Student: The target is a thioesterase domain-containing protein: MNAAQVQALIRMGLPMAEDIDFRVERLDERHALARIPFHGKLVRPGGTLSGPTIMALADAAMYAVILGRLGAVEMAVTSNLNINFLSKPRPEDLLAEASILKLGRRQVVCEVGVFSQSNEEDLVAHVTGTYALPL

The starting minibinder is: DVLRRNRRAVEALTDAFEREHGHALPSDGLRARLRRDPETGTYHATAVDRRGERVSVTFTAAELDR

Computed backbone of the complex, before any changes:
Amino acid sequence: MNAAQVQALIRMGLPMAEDIDFRVERLDERHALARIPFHGKLVRPGGTLSGPTIMALADAAMYAVILGRLGAVEMAVTSNLNINFLSKPRPEDLLAEASILKLGRRQVVCEVGVFSQSNEEDLVAHVTGTYALPL
Amino acid sequence: DVLRRNRRAVEALTDAFEREHGHALPSDGLRARLRRDPETGTYHATAVDRRGERVSVTFTAAELDR
Repeated sequence: MNAAQVQALIRMGLPMAEDIDFRVERLDERHALARIPFHGKLVRPGGTLSGPTIMALADAAMYAVILGRLGAVEMAVTSNLNINFLSKPRPEDLLAEASILKLGRRQVVCEVGVFSQSNEEDLVAHVTGTYALPL
Repeated sequence: DVLRRNRRAVEALTDAFEREHGHALPSDGLRARLRRDPETGTYHATAVDRRGERVSVTFTAAELDR
């Protein structure tokens, strides 16, 4: 699947992804770059996105790279997610770069770096995830 | 689906942390984990901040699907 197809599938299946204007910027066999555009209704008092929203971006980015690599594999379930919240996001677009670290027969292991658009080297969050594949 | 369940689990973990410790989940210096037991299908979620404040909650798939 290409970036536009994956974006459409995720936004259709997760209403919050539509609400936050979730976008897939790039997609290849091992990587996906996702974005949440900055706008006021996503921001809590103080100008930051919530932890659940940051995790949703990272999780959707991992799902996007899996769909791009394997096609429409909707039967995947989470085995585990590990999230390190490292710094507050800036009041700007938030990006997540998801990578496939290991593609096994029964599971996929992914990693995500979440960062503000202007500050790629200072991660907002680091996430690892393992998804079980149906077989 | 998987994304919706994970989001709901993290929201519930956030709410539980705030109830137990009286302040918002920190935006930095926090570690969180979500794990699914393959035998029972139950989800186990934990969070620990840098001060050692922690929360642990368990959910069924049905609870997350609501």

Tutor: All the structures and binding effects we discuss are predicted rather than measured.

Student: How would N6E change the binder's engagement with the target?

Tutor: It is predicted to weaken engagement. N6, on the binder's first helix, hydrogen-bonds to the target's D59 and T78. Glutamate keeps the bond to T78 and adds one to target Y131, but puts a negative charge beside D59, and that repulsion probably outweighs the gain. Binder V2 also loses contact with target Y63. The starting design remains the incumbent, the best so far.

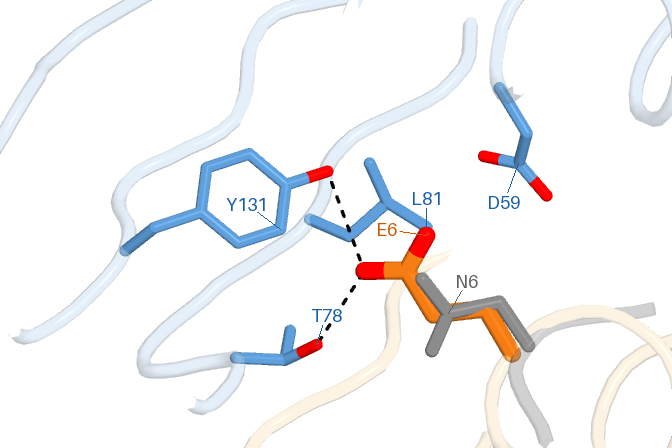
N6E near target D59, T78, L81 and Y131, with the old side chain gray, the new one orange and target residues blue. Here and below, any dashes link polar atoms that lie close in one sampled model; the discussion ignores those that don't recur across predictions.

Student: Would E11R with G29S hurt how this binder sticks to the target?

Tutor: Yes, the pair is predicted to hurt badly, so it is dropped. The binder's helical E11 rests against target P52, while G29, in its first strand, forms a backbone hydrogen bond with target F85. The variant cannot be placed reliably on the target. Serine might crowd a spot suited to glycine, but this step cannot separate the two substitutions.

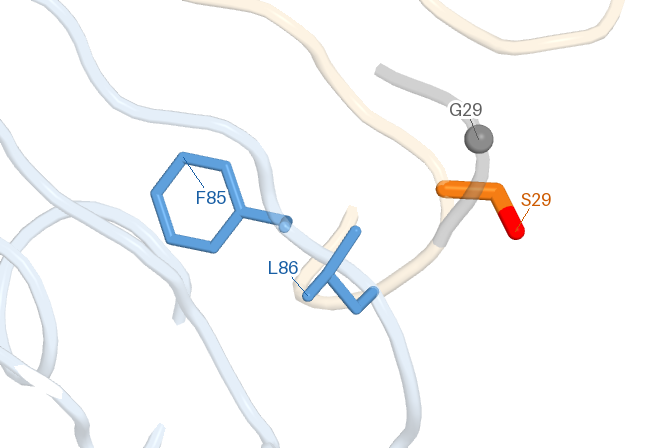
G29S with target F85 and L86.

Student: Is R36T harmful or helpful?

Tutor: Harmful, according to the prediction, so R36 stays. This residue on the binder's first strand lies against target V77 and pairs its backbone with S79. Threonine preserves both and adds a hydrogen bond to the backbone of target T78, although binder A32 loses its packing against target I83. The local contacts don't readily explain the decline.

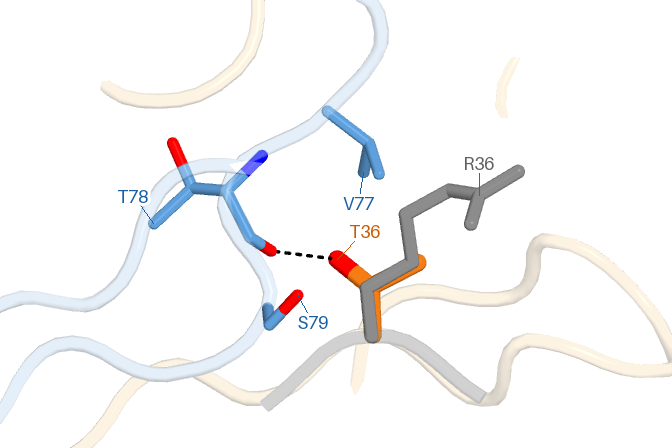
R36T with target V77, T78 and S79.

Student: Is the L34W variant a stronger or weaker binder than the incumbent?

Tutor: Much weaker, as modelled, and it is set aside. L34, on the same binder strand, meets target L81 through both backbone hydrogen bonding and side-chain packing. No trustworthy arrangement emerges with tryptophan. Its large ring plausibly cannot fit while the two strands stay paired.

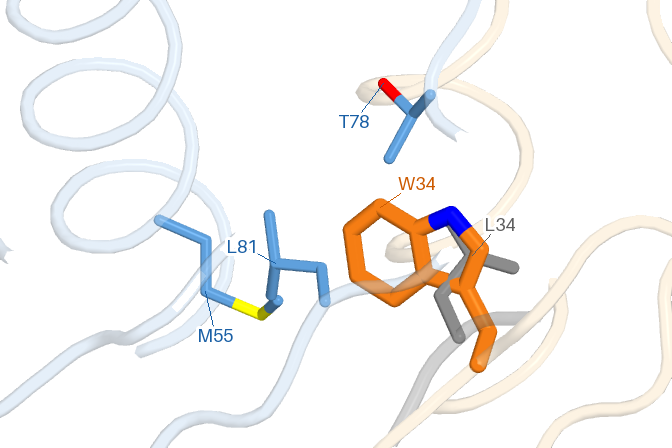
L34W with target M55, T78 and L81.

Student: Could V2T weaken the interaction with the target?

Tutor: Yes, it is expected to weaken it, so valine stays. V2, near the start of the binder's first helix, nestles against target Y63, V77, T78 and Y131. Threonine trades a methyl group for a hydroxyl and makes no consistent contact, and the binder sits differently. Losing that packing may explain the result, though the shift makes a local cause uncertain.

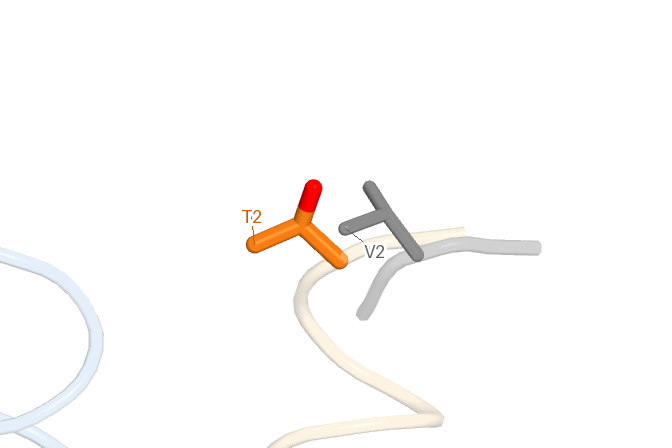
V2T with the old binder laid onto the new pose and no target residue close enough to draw.

Student: Assess whether L30N damages binding to the target.

Tutor: It does; predicted binding suffers, and the incumbent stands. L30, in the binder's first strand, lies against target F85 and hydrogen-bonds to its backbone. With asparagine, the binder docks differently and this residue bonds to target Q7 instead. A nonpolar side chain beside the phenylalanine probably helps hold the strand in place.

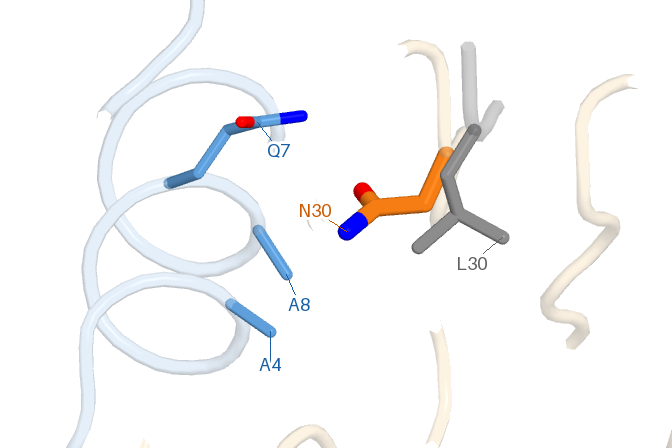
L30N with the old binder laid onto the new pose, showing target A4, Q7 and A8.

Student: How would D1Y change the binder's engagement?

Tutor: It greatly weakens the modelled engagement and is not kept. D1, at the binder's tip, only grazes target G13, and the tyrosine variant has no dependable placement. So faint a contact doesn't explain so large an effect.

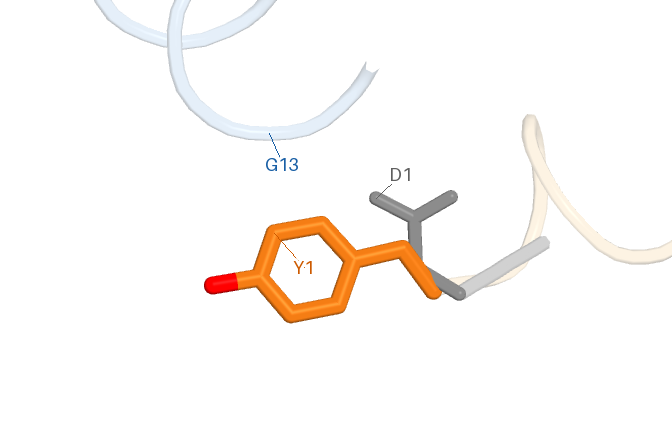
D1Y with target G13.

Student: Would R7Y hurt how the binder sticks?

Tutor: No, it is predicted to help, actually. R7, on the binder's first helix, touches target M16. Tyrosine keeps that contact and also reaches P52 and A56. These target residues are all nonpolar, so an aromatic ring likely covers them better than a flexible, charged arginine. The R7Y variant becomes the incumbent.

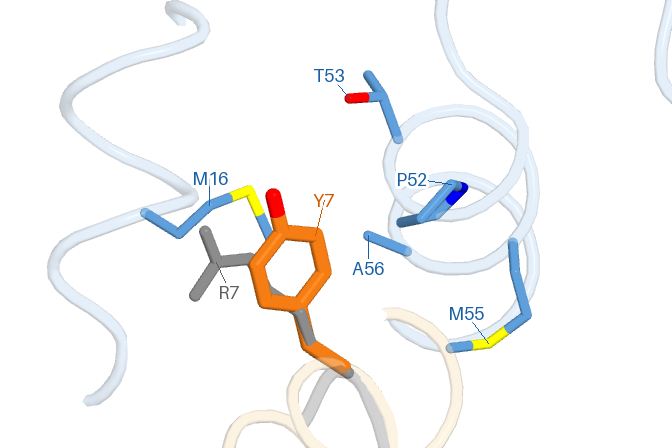
R7Y with target M16, P52, T53, M55 and A56.

Student: Is N6W harmful or helpful?

Tutor: Very harmful, by the prediction, so N6 stays. Tryptophan still touches target D59, but gives up asparagine's hydrogen bonds to D59 and T78 and its packing against L81. Binder V2 also loses contact with target Y63 and T78. The bulky ring seems to disrupt a compact polar fit and unsettle the neighboring helical turn.

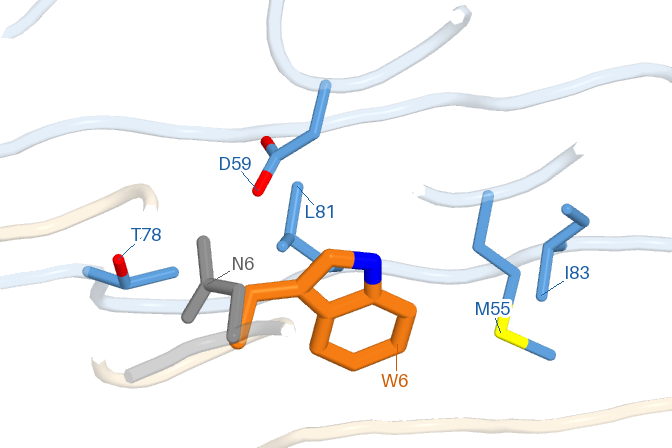
N6W with target M55, D59, T78, L81 and I83.

Student: Is the A32V variant stronger or weaker than the incumbent?

Tutor: Stronger, as computed. In the incumbent, A32 on the binder's first strand offers only backbone hydrogen bonding to target I83. Valine retains this and adds side-chain packing against target I83 and F85. Its branched shape suits strands, and it probably fills nonpolar space that alanine leaves open. A32V is carried forward alongside R7Y.

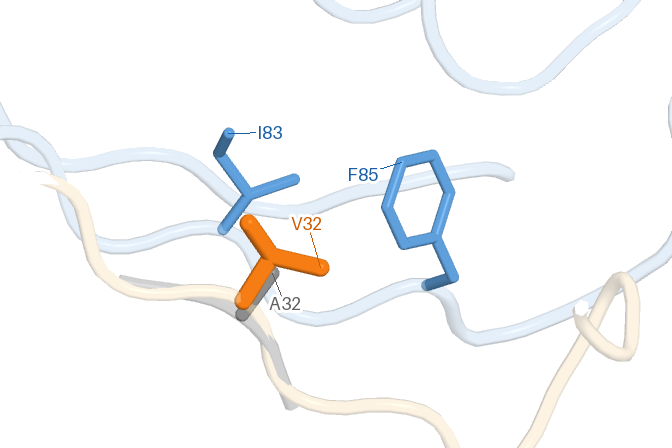
A32V with target I83 and F85.

Student: Could Y7D weaken the interaction?

Tutor: Yes, weaker binding is predicted, so Y7 stays. Aspartate still touches target M16 but no longer reaches P52 or A56. Elsewhere, binder V2 picks up target Y131, and binder D28 shifts from target L86 to S87 and K88. Both charged residues tried at position 7 trail tyrosine, suggesting that this patch rewards nonpolar coverage.

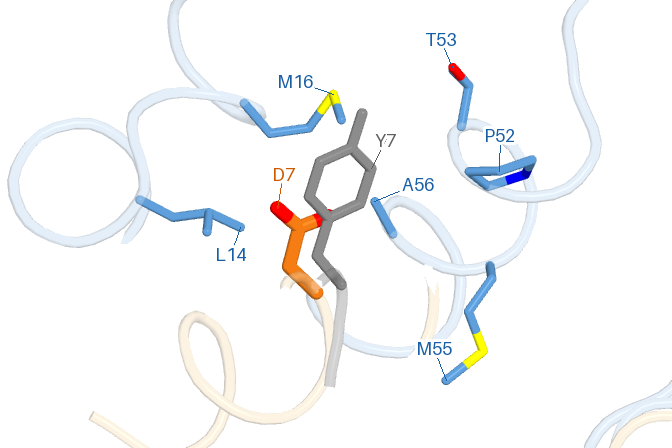
Y7D with target residues including M16, P52 and A56.

Student: Assess whether V2N damages binding.

Tutor: It doesn't; predicted binding is about the same, and the incumbent keeps V2. The binder's valine now leans on target V77 and T78. Asparagine retains the V77 contact and hydrogen-bonds to both the backbone and side chain of T78. Those bonds may compensate for lost packing, so polarity alone cannot explain the earlier threonine result.

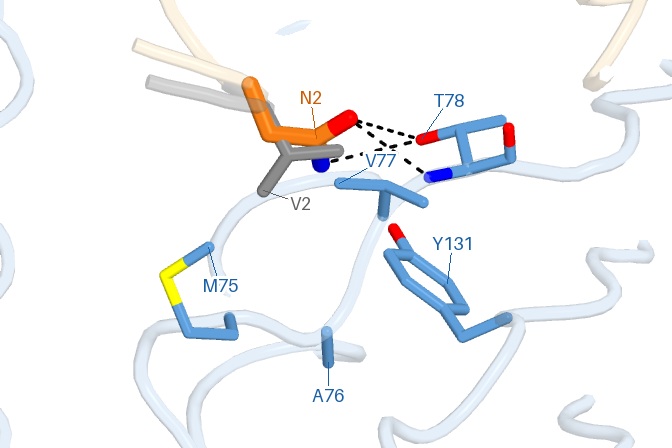
V2N with target residues including V77, T78 and Y131.

Student: How would T14S together with V57L change engagement?

Tutor: The pair is predicted to strengthen it, and both join the incumbent. On the binder's first helix, T14 only brushes target P52, whereas the smaller serine settles against it. Position 57, on the binder's third strand, has no lasting target contact as either valine or leucine. Binder V2 also gains contact with target Y131. A closer helix fit or altered packing within the binder could be responsible, but neither substitution can be credited alone.

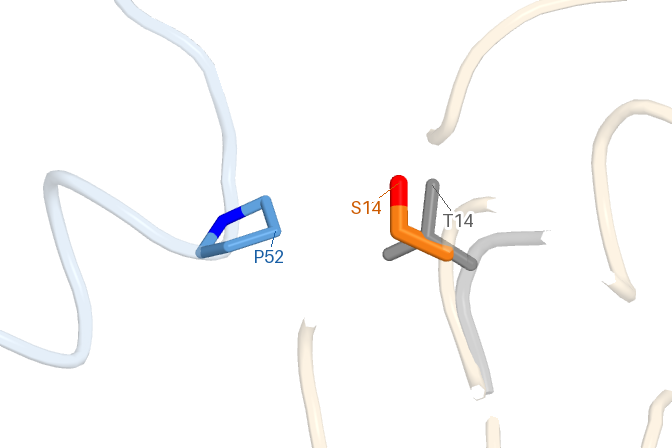
T14S with target P52.

Student: Would N6R with R33L hurt how the binder sticks?

Tutor: Yes, it's predicted to hurt severely, and neither is kept. Binder R6 forms a salt bridge with target D59 and hydrogen-bonds to T78 and Y131. On the binder's strand, L33 merely touches target N82, where arginine makes a hydrogen bond. Binder R4 gains contact with target L14, but binder V2, L3 and L34 lose packing against target Y131, I10 and L81, respectively. The long arginine may crowd its neighbors despite its favorable charge, or the lost N82 bond may matter, or both.

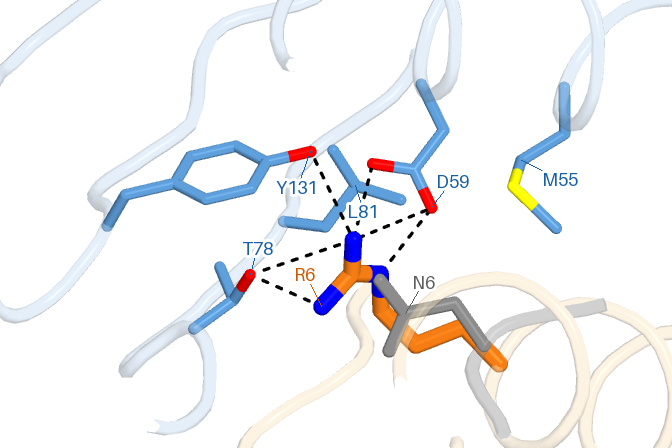
N6R with target M55, D59, T78, L81 and Y131.

Student: Is E11N harmful or helpful?

Tutor: Neither, going by the prediction, so E11 stays. The glutamate on the binder's helix only skims target P52, and asparagine sits more fully against it, while binder N6 loses its packing against target T78. The negative charge at position 11 appears dispensable.

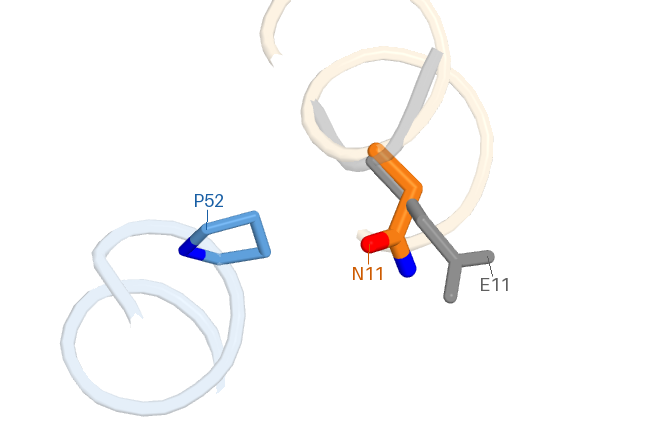
E11N with target P52.

Student: Is the S14R variant stronger or weaker than the incumbent?

Tutor: Neither; it is computed to be about on par and is not adopted. Arginine rests against target P52 as serine does, while binder N6 and E11 gain contacts with target M55 and P52, respectively. This helical position seems to have room for a long side chain without rewarding it.

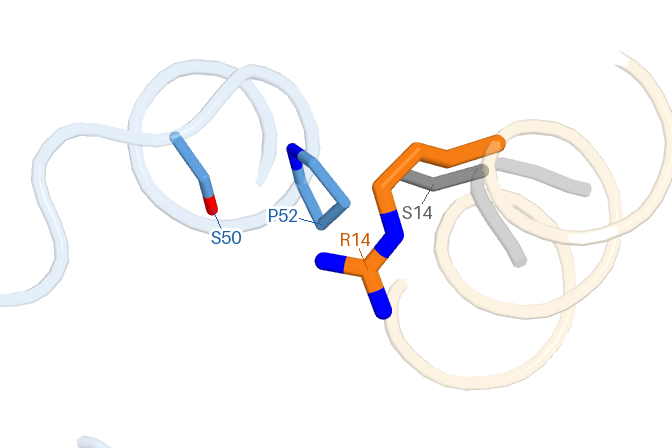
S14R with target S50 and P52.

Student: Could S14A weaken the interaction?

Tutor: Unlikely; it is expected to stay similar, and S14 remains. Alanine preserves the contact with target P52, and binder N6 again gains target M55. Since alanine is serine without the hydroxyl, that group probably contributes little here.

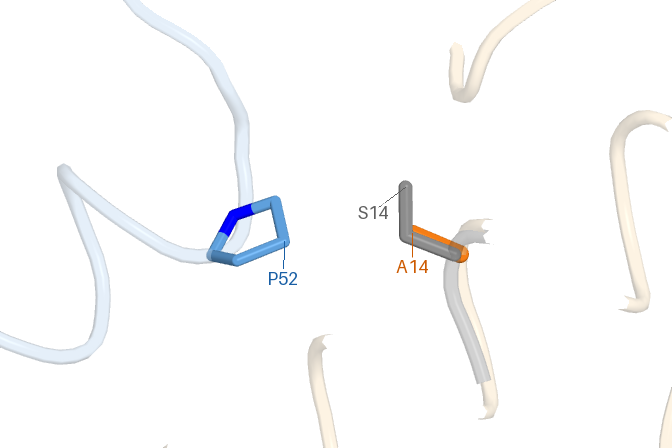
S14A with target P52.

Student: Assess whether N6E with V32I damages binding.

Tutor: It does; modelled binding suffers, so neither is kept. On the binder's strand, isoleucine preserves valine's contacts with target I83 and F85. On its helix, glutamate again bonds to target T78 and Y131 while bringing a like charge close to D59. Binder L3 loses target I10, and binder D28 gains target S87. Because N6E alone is unfavorable in the earlier step, repulsion is the likelier cause, and the effect of V32I itself is unknown.

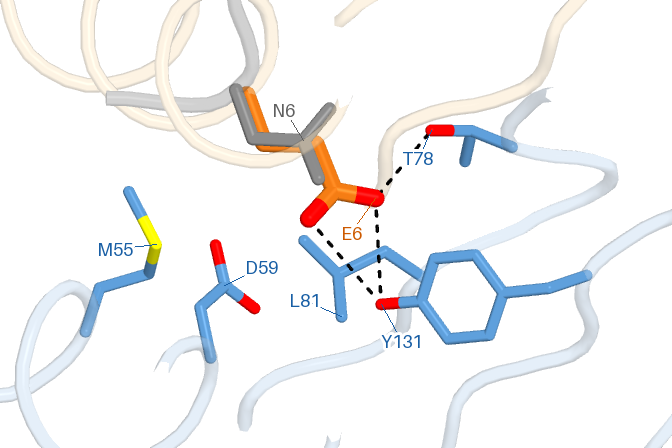
N6E with target M55, D59, T78, L81 and Y131.

Student: Which design comes out best overall?

Tutor: The one carrying R7Y, T14S, A32V and V57L, which is predicted to bind far better than the start, with a confidently modelled interface. Its sequence is: DVLRRNYRAVEALSDAFEREHGHALPSDGLRVRLRRDPETGTYHATAVDRRGERVSLTFTAAELDR

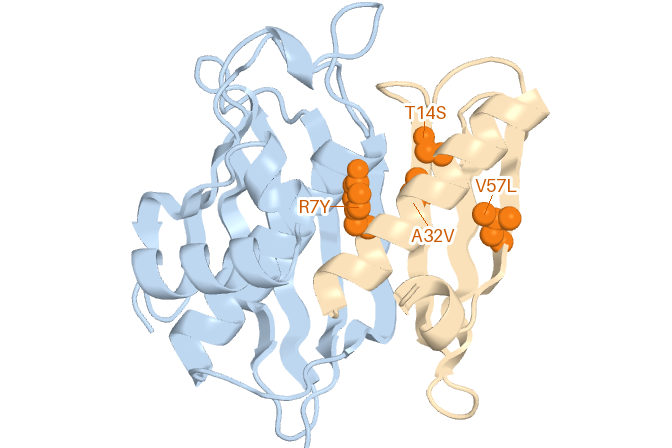
The whole final complex, with the target pale blue, the binder pale orange and side chains that differ from the start as orange spheres.

Student: What does this target want from a binder?

Tutor: The predictions favor a helix and a strand working together. On the binder's helix, L3 meets a largely nonpolar target patch including I10, L14, A60 and Y63, and V10 covers target P52 and M55. An aromatic ring is preferred at binder position 7, over target M16, P52 and A56. Position 6 does best with compact, neutral asparagine, bonded to target D59 and T78. Binder E18 adds a salt bridge to target R44, though no step tests it.

The binder's strand, from G29 to R36, pairs its backbone with target F85, I83, L81 and S79. The predictions favor medium-sized nonpolar side chains along it, as in L30, V32 and L34, and keeping R36 beside target V77. Binder R33 supplies a hydrogen bond to target N82.

There is some freedom: binder position 14 accepts serine, alanine or arginine, and positions 2 and 11 tolerate asparagine. The predictions argue against negative charge or great bulk at binder position 6, charged residues at 7, asparagine at 30 and tryptophan at 34. For less clear reasons, they also disfavor tyrosine at 1 and threonine at 2 or 36. Keeping G29 and R33 is prudent, although each is changed only alongside another substitution.